Interviewer: How does a small protein grip a strand edge, which offers backbone hydrogen bonds, while also covering the greasy side chains and charged residues beside it? That is the problem this site on archaeal SepF, a cell division protein, poses for our 74-residue minibinder.

The target: MGLFGKKKHDPILAGEGWVEDYGQKKDGRPVFKIYKLSEVDQVAEVLDFVVKGNIAIVNYSPLKFRNEFELKYAVSKFKRGIEGRGDIAALKGNYLVITGRGAVIARNPKTP

The starting binder: SEEELEARIEELKNEAEANAQSELPDGSDGITYTVEVIVRDGKVYYRVTLSSEDGSQTIDILLKNLEAAALLEQ

In silico complex, binder last:
């Protein structure tokens, strides 16, 4: 018998850490962070940062030179993790820029 | 006013650069990046430039939830 009544709101047990805005972000001002991607396991960490509306700049050289199959898998996980709520673009030098909700990468930055 | 808008832009630029610089790993391999705030047609962008000895590249990121008018209200 696991019926505890449906809670339409987040559980009280998580009230201190589960408020919608967490008190860390205001006015949609994204925070930047630079990651060196050496293992696929880091994808979850990067996605957690990005889905909060922040911007990650990822140097994937370590993973690429170690295992290109794992790199392709990691990129696939990034794309799926931000689908419908973020953006991703590749830059020269083995970088990815990954954004969350509220930030969109402009594809023609030099066009007036 | 244009002076107020410029001051707010400079504040936002300084915050963005500080956040990004505080997350740089030690021993970056000659990579330097800068963040600039661009206002165009009422929209706010972060312009990020990555520079190295081999050249530089720039990317603009539109901040959909922030408009130039909102900067003046703060």
């Amino acid at each position: 018998m696991g019926l505890f009544g449906k809670k339409k709101h987040d559980p009280i047990l998580a009230g201190e850490g589960w408020v919608e805005d967490y008190g860390q972000k205001k006015d949609g001002r994204p925070v930047f962070k630079i990651y060196k991607l050496s293992e696929v396991d880091q994808v979850a960490e990067v996605l957690d940062f990005v889905v909060k509306g922040n911007i990650a700049i990822v140097n994937y050289s370590p993973l690429k030179f170690r295992n290109e199959f794992e790199l392709k898998y990691a990129v696939s996980k990034f794309k799926r993790g931000i689908e419908g709520r973020g953006d991703i673009a590749a830059l020269k030098g083995n970088y990815l820029v990954i954004t969350g909700r509220g930030a969109v990468i402009a594809r023609n930055p030099k066009t007036p | 006013s244009e002076e107020e808008l410029e001051a707010r832009i400079e504040e936002l630029k300084n915050e963005a650069e500080a956040n990004a610089q505080s997350e740089l790993p030690d021993g970056s391999d000659g990579i330097t990046y800068t963040v600039e705030v661009i206002v165009r047609d009422g929209k706010v962008y972060y312009r990020v430039t990555l520079s190295s000895e081999d050249g530089s590249q720039t990317i603009d990121i539109l901040l959909k939830n922030l408009e130039a008018a909102a900067l003046l209200e703060q």

Designer: All structures and binding outcomes here are computed, not measured. The binder's third strand pairs with the target's backbone at Gly102, Val104 and Ala106. Its first helix and sheet cover the target's Pro30, Phe32 and Leu91.

Interviewer: Do the binder edits Glu15Asp, Gln57Met and Leu62Tyr together improve recognition?

Designer: No, predicted recognition worsens. Asp15 keeps the salt bridge to the target's Arg29 and Tyr62 adds contact with its Ala106, but Met57 loses the hydrogen bond to its Lys92 backbone. The binder also shifts, so blame is hard to assign.

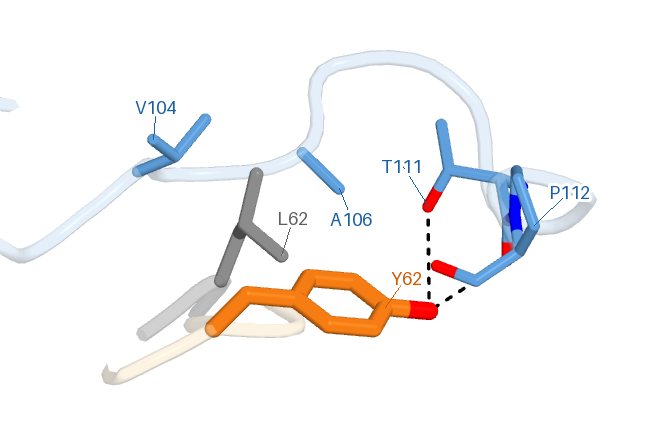
Leu62Tyr near the target's Val104 and Ala106, with the old side chain gray, the new one orange and target residues blue. Here and below, any dashes link polar atoms that lie close in one sampled model; only those that persist from model to model count as bonds in the text.

Interviewer: Do Asn19Glu and Tyr46Ile improve binding?

Designer: No, they make predicted binding much worse. Position 19 loses its faint contact with the target's Val31 and Phe32. Ile46 still meets Phe32 but gives up Pro30, perhaps because it lacks the ring's reach.

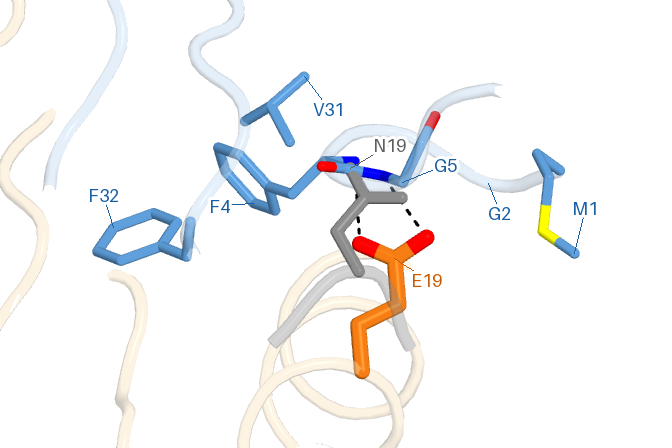
Asn19Glu with the target's Val31 and Phe32.

Interviewer: How would you categorise Ile31Met, Asp60Ile and Lys64Gln?

Designer: Affinity-reducing, by prediction. Met31 gains the target's Ile57 and Leu91, and Ile60 its Pro109. Gln64 keeps its backbone bond but loses lysine's packing against the target's Gly102 and Val104. As the binder repositions, its Tyr33, Leu50 and Ile59 each lose a partner, which may offset the gains.

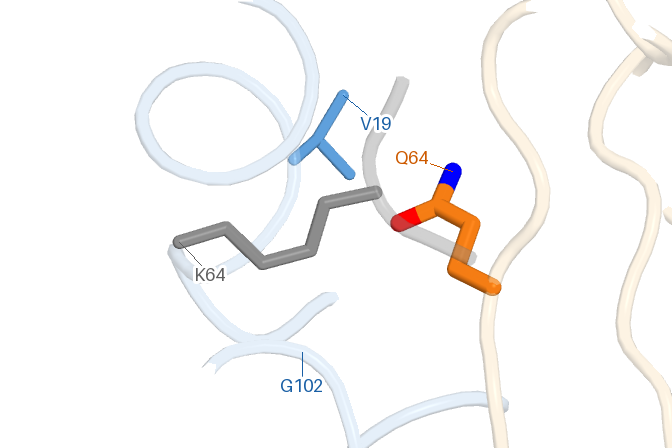
Lys64Gln near the target's Val19 and Gly102, with the old binder laid onto the new pose.

Interviewer: Is recognition better with Glu23Gln, Ile59Tyr and Leu66Ile?

Designer: No, it is predicted to be far worse. Neutral Gln23 cannot keep the salt bridge to the target's Lys33. Ile59 nestles among the target's Leu91, Val97 and Ile105, whereas Tyr59 retains only Leu91, suggesting a poor fit for the ring. Ile66 newly touches the target's Gly28 and Arg29.

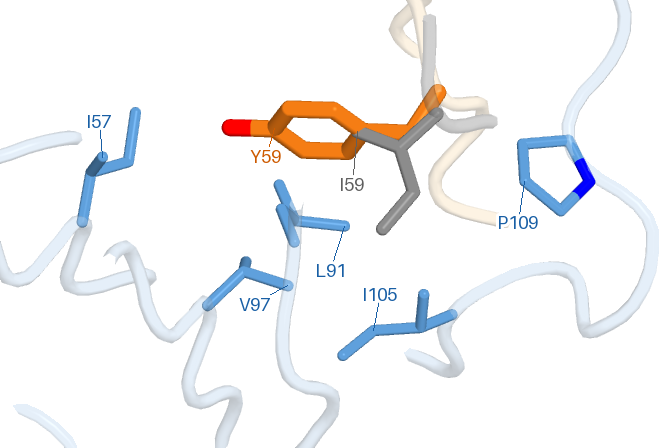
Ile59Tyr with the target's Leu91, Val97 and Ile105.

Interviewer: Does Leu63Met help binding?

Designer: No, it's roughly neutral in the prediction. Flexible methionine keeps the target's Pro30 and also reaches Ala103, but extra contact brings no clear benefit. The starting design remains the baseline.

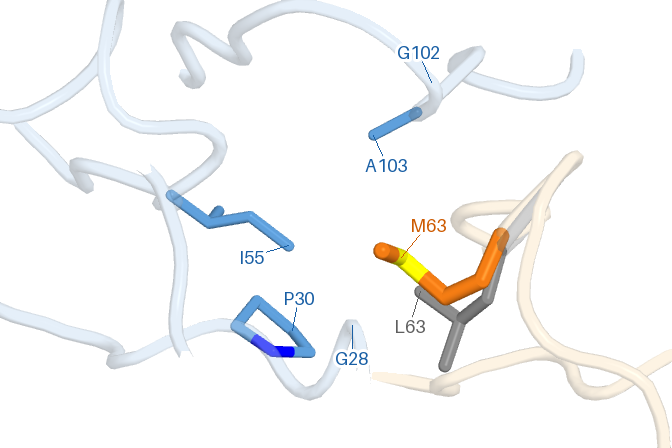
Leu63Met with the target's Pro30 and Ala103.

Interviewer: Where do Val35Tyr, Asp60Leu and Ile61Val fall?

Designer: They are predicted to be strongly affinity-reducing. Tyr35 loses valine's contact with the target's Phe32, and the shorter Val61 trades its Ile55 for Pro30. Position 60 now bonds to the target's Val104 backbone instead of Ala106, suggesting that the strand pairing has slipped.

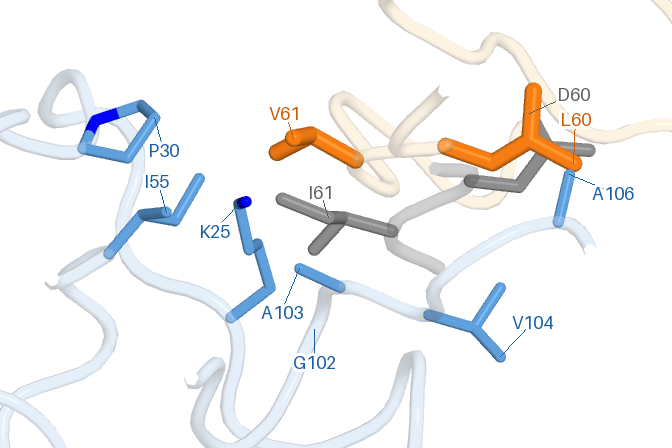
Ile61Val and Asp60Leu near the target's Ile55, Val104 and Ala106, with the old binder laid onto the new pose.

Interviewer: Does Leu62Val alone improve recognition?

Designer: No, modelled recognition worsens. Valine generally suits strands, and the backbone bond to the target's Val104 survives, so the contacts leave this unexplained.

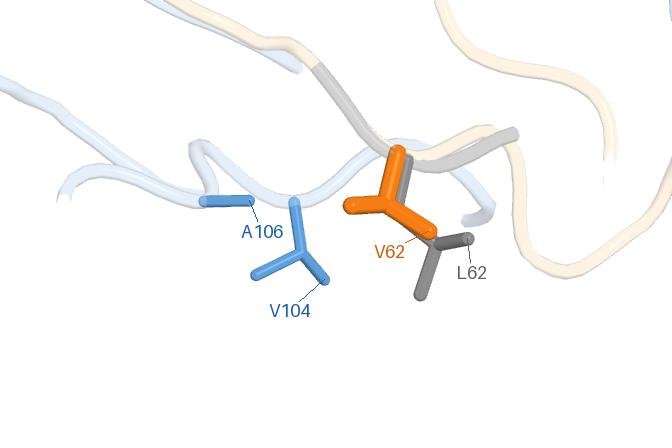
Leu62Val with the target's Val104 and Ala106.

Interviewer: Does Gln57Glu improve binding?

Designer: No, computed binding is worse. Glutamate keeps glutamine's contacts with the target's Leu91 and Lys92 but forms no salt bridge, while the binder's Ile59 loses the target's Ile105. Placing an unpaired charge beside a leucine may be costly.

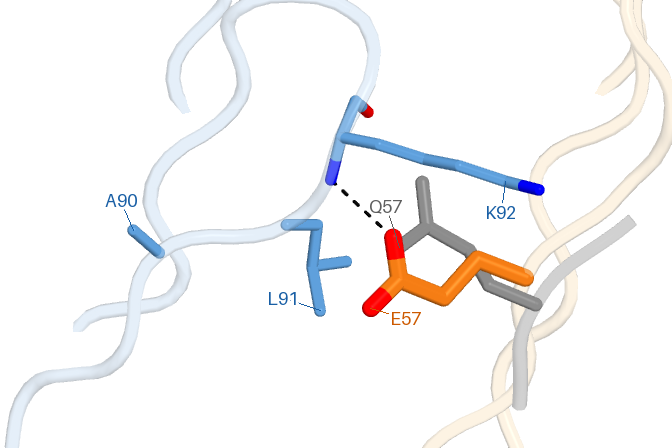
Gln57Glu with the target's Leu91 and Lys92.

Interviewer: Which category fits Lys64Tyr?

Designer: Affinity-enhancing, as predicted. Tyrosine keeps the backbone bond to the target's Gly102 and spreads across Gly102, Ala103 and Val104, where lysine misses Ala103. A broad ring plausibly covers this strand better, though the binder also resettles and exchanges contacts elsewhere. This mutant becomes the baseline.

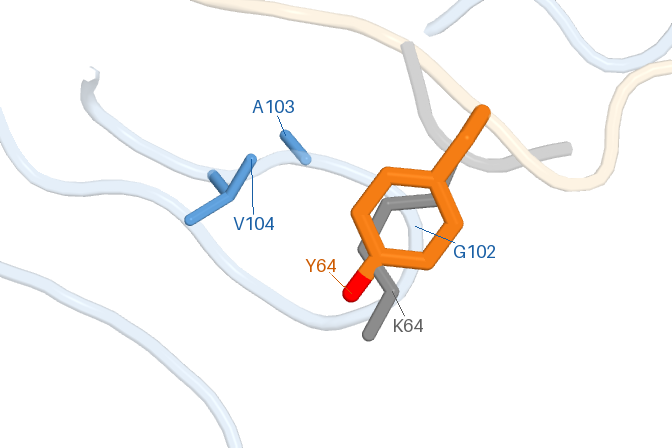
Lys64Tyr with the target's Gly102, Ala103 and Val104.

Interviewer: On that baseline, do Asp29Glu, Ile59Leu and Asn65Val improve recognition?

Designer: Yes, predicted recognition improves. The longer Glu29 forms a salt bridge with the target's Lys36 and hydrogen bonds with its Asn59 and Tyr95. Position 59, touching only the target's Leu91 in this baseline, now also meets Ala89, Val97, Ile105 and Arg107. Val65 rests against the target's Arg29 and Pro30. The binder moves too, so no edit earns sole credit. All three carry forward.

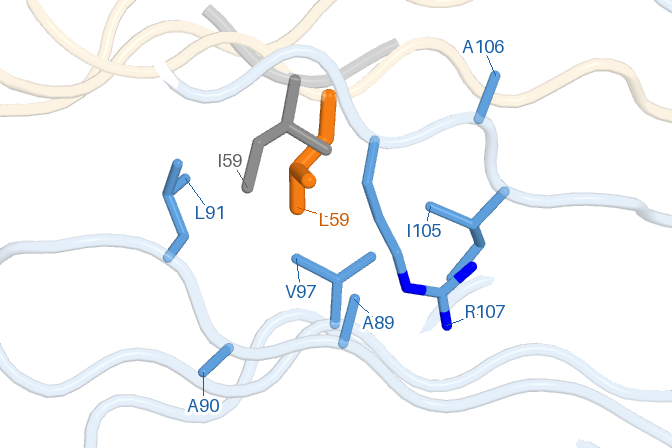
Ile59Leu among the target's Ala89, Leu91, Val97 and Ile105, with the old binder laid onto the new pose.

Interviewer: Do Tyr46Thr, Leu63Pro and Val65Leu strengthen binding?

Designer: No, it is expected to be far weaker. All three positions lose the target's Pro30, and Pro63 also abandons Ile55 and Ala103. Proline lacks a backbone NH and may distort the strand.

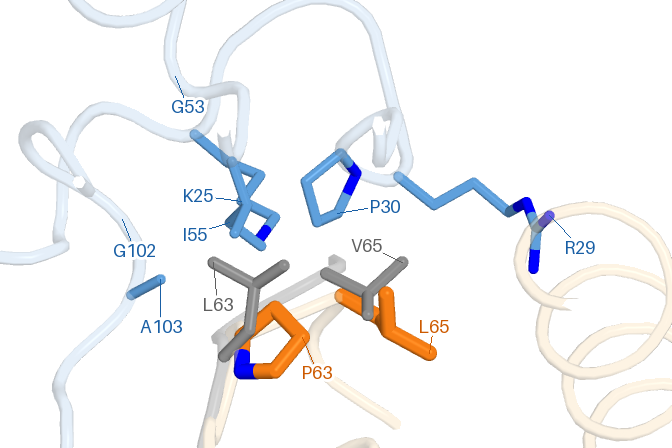
Leu63Pro and Val65Leu near the target's Pro30, Ile55 and Ala103.

Interviewer: How would you classify Thr58Ser?

Designer: Affinity-reducing in the model. The backbone bond to the target's Asn108 disappears. Threonine's branched side chain favors an extended backbone, so serine may let this end of the strand loosen.

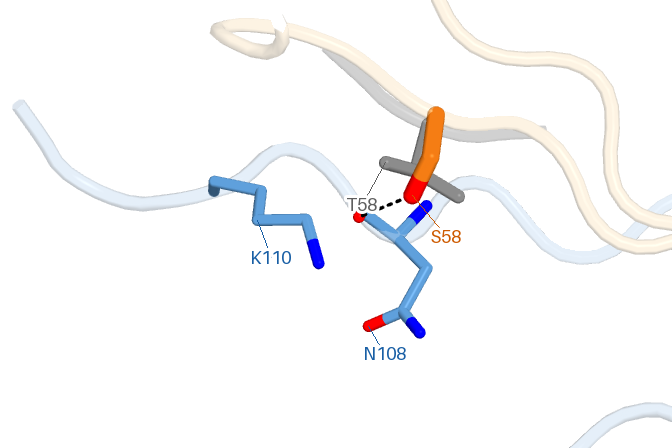
Thr58Ser with the target's Asn108 and Lys110.

Interviewer: Do Glu29Ser, Ser51Leu and Val65Pro give better recognition?

Designer: No, the prediction is far worse. Ser29 holds the target's Tyr95 only through a backbone bond, losing glutamate's links to Lys36 and Asn59. Leu51 finds no lasting partner, Pro65 releases the target's Arg29 and Pro30, and the binder sits differently.

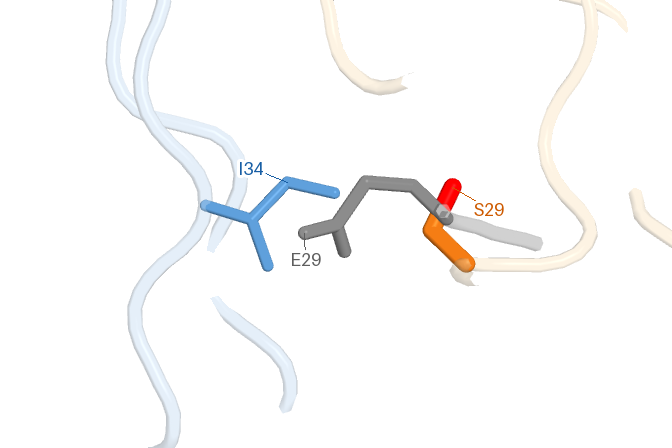
Glu29Ser near the target's Ile34, with the old binder laid onto the new pose.

Interviewer: Do Ala20Leu and Leu63Met improve binding?

Designer: Yes, predicted binding improves. Leu20 brings a larger hydrophobic side chain to the target's Phe32. Met63 reaches that ring while keeping Pro30, Ile55 and Ala103, and the binder's Ile61 turns from Ile55 to Phe32. Better burial of the ring is a plausible reason. Leu63Met alone is neutral on the starting design, but that different background cannot isolate Leu20's contribution. Both join the baseline.

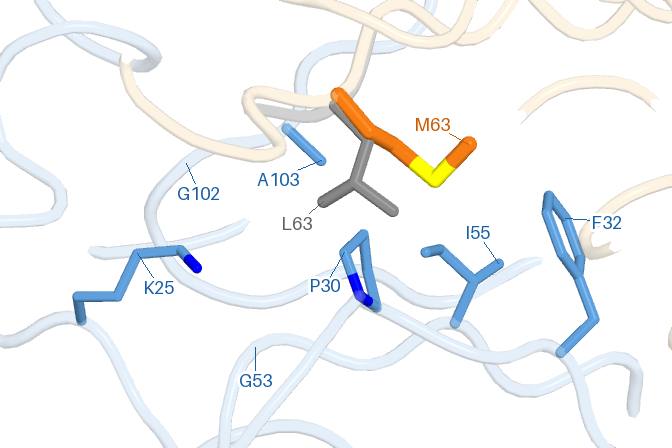
Leu63Met with the target's Pro30, Phe32, Ile55 and Ala103.

Interviewer: What category do Glu29Pro, Arg47Ala and Leu59Glu belong in?

Designer: Strongly affinity-reducing, by computation. Pro29 loses the side-chain hydrogen bonds to the target's Asn59 and Tyr95, and Ala47 the salt bridge to its Asp10. Glu59 brings charge into a greasy patch and loses the target's Leu91, Val97 and Arg107.

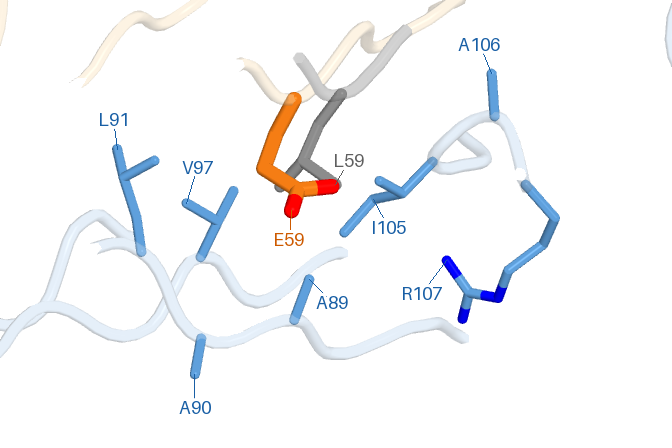
Leu59Glu with the target's Ala89, Leu91, Val97 and Ile105.

Interviewer: Do Leu24Asp, Ile31Leu and Leu59Pro improve recognition?

Designer: No, predicted recognition falls sharply. Position 24 only grazes the target either way, and Leu31 exchanges the target's Leu91 for Ile34. Pro59 leaves leucine's whole patch, and the displaced binder's Asp54 and Ser56 lose their bonds to the target's Lys92.

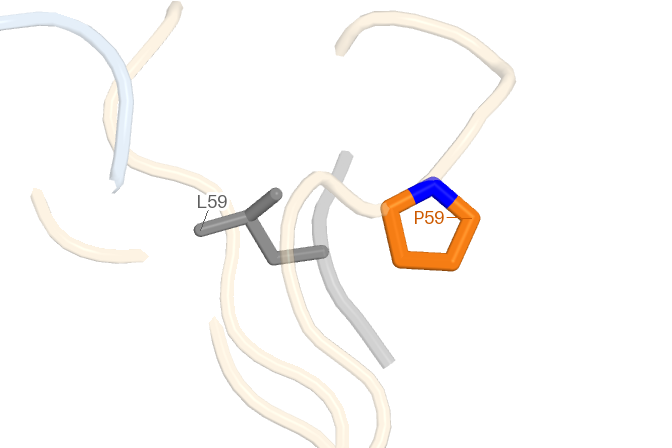
Leu59Pro, with the old binder laid onto the new pose and no target residue close enough to draw.

Interviewer: Which design comes out best?

Designer: The one carrying Ala20Leu, Asp29Glu, Ile59Leu, Leu63Met, Lys64Tyr and Asn65Val. It is predicted to bind far better than the start, with a confidently modelled interface.

Its sequence: SEEELEARIEELKNEAEANLQSELPDGSEGITYTVEVIVRDGKVYYRVTLSSEDGSQTLDILMYVLEAAALLEQ

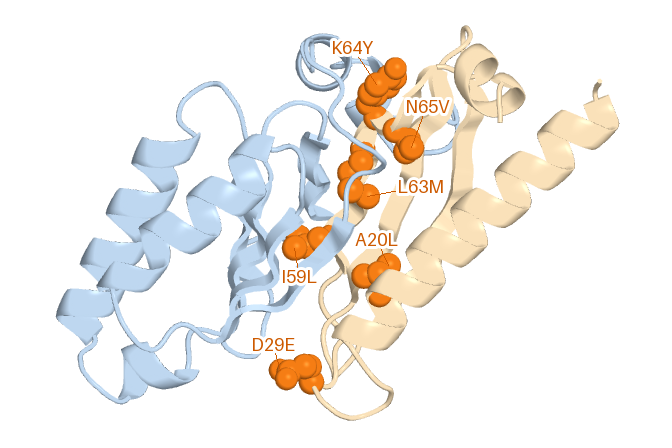
The whole final complex, with the target pale blue, the binder pale orange and side chains that differ from the start as orange spheres.

Interviewer: So what does this target want from a binder?

Designer: The predictions favor a regular strand whose positions 58, 60, 62 and 64 pair with the target's Asn108, Ala106, Val104 and Gly102. Along it, they prefer threonine at 58, leucine at 62 and tyrosine at 64, with Leu59 filling the patch around the target's Leu91, Val97 and Ile105.

They also favor hydrophobic cover for the target's Pro30 and Phe32, supplied by the binder's Leu20, Tyr46, Ile61, Met63 and Val65. At the rim, polar groups suit: Glu29 for the target's Asn59 and Tyr95, Arg47 for its Asp10, and neutral Gln57 for its Lys92 backbone.

They argue against proline in the pairing strand, a charge or large ring at 59, and smaller residues at 29 or 46, though those lessons come from combined edits. Even conservative swaps at 57, 58 and 62 lower predicted binding, and added contacts alone do not guarantee a gain.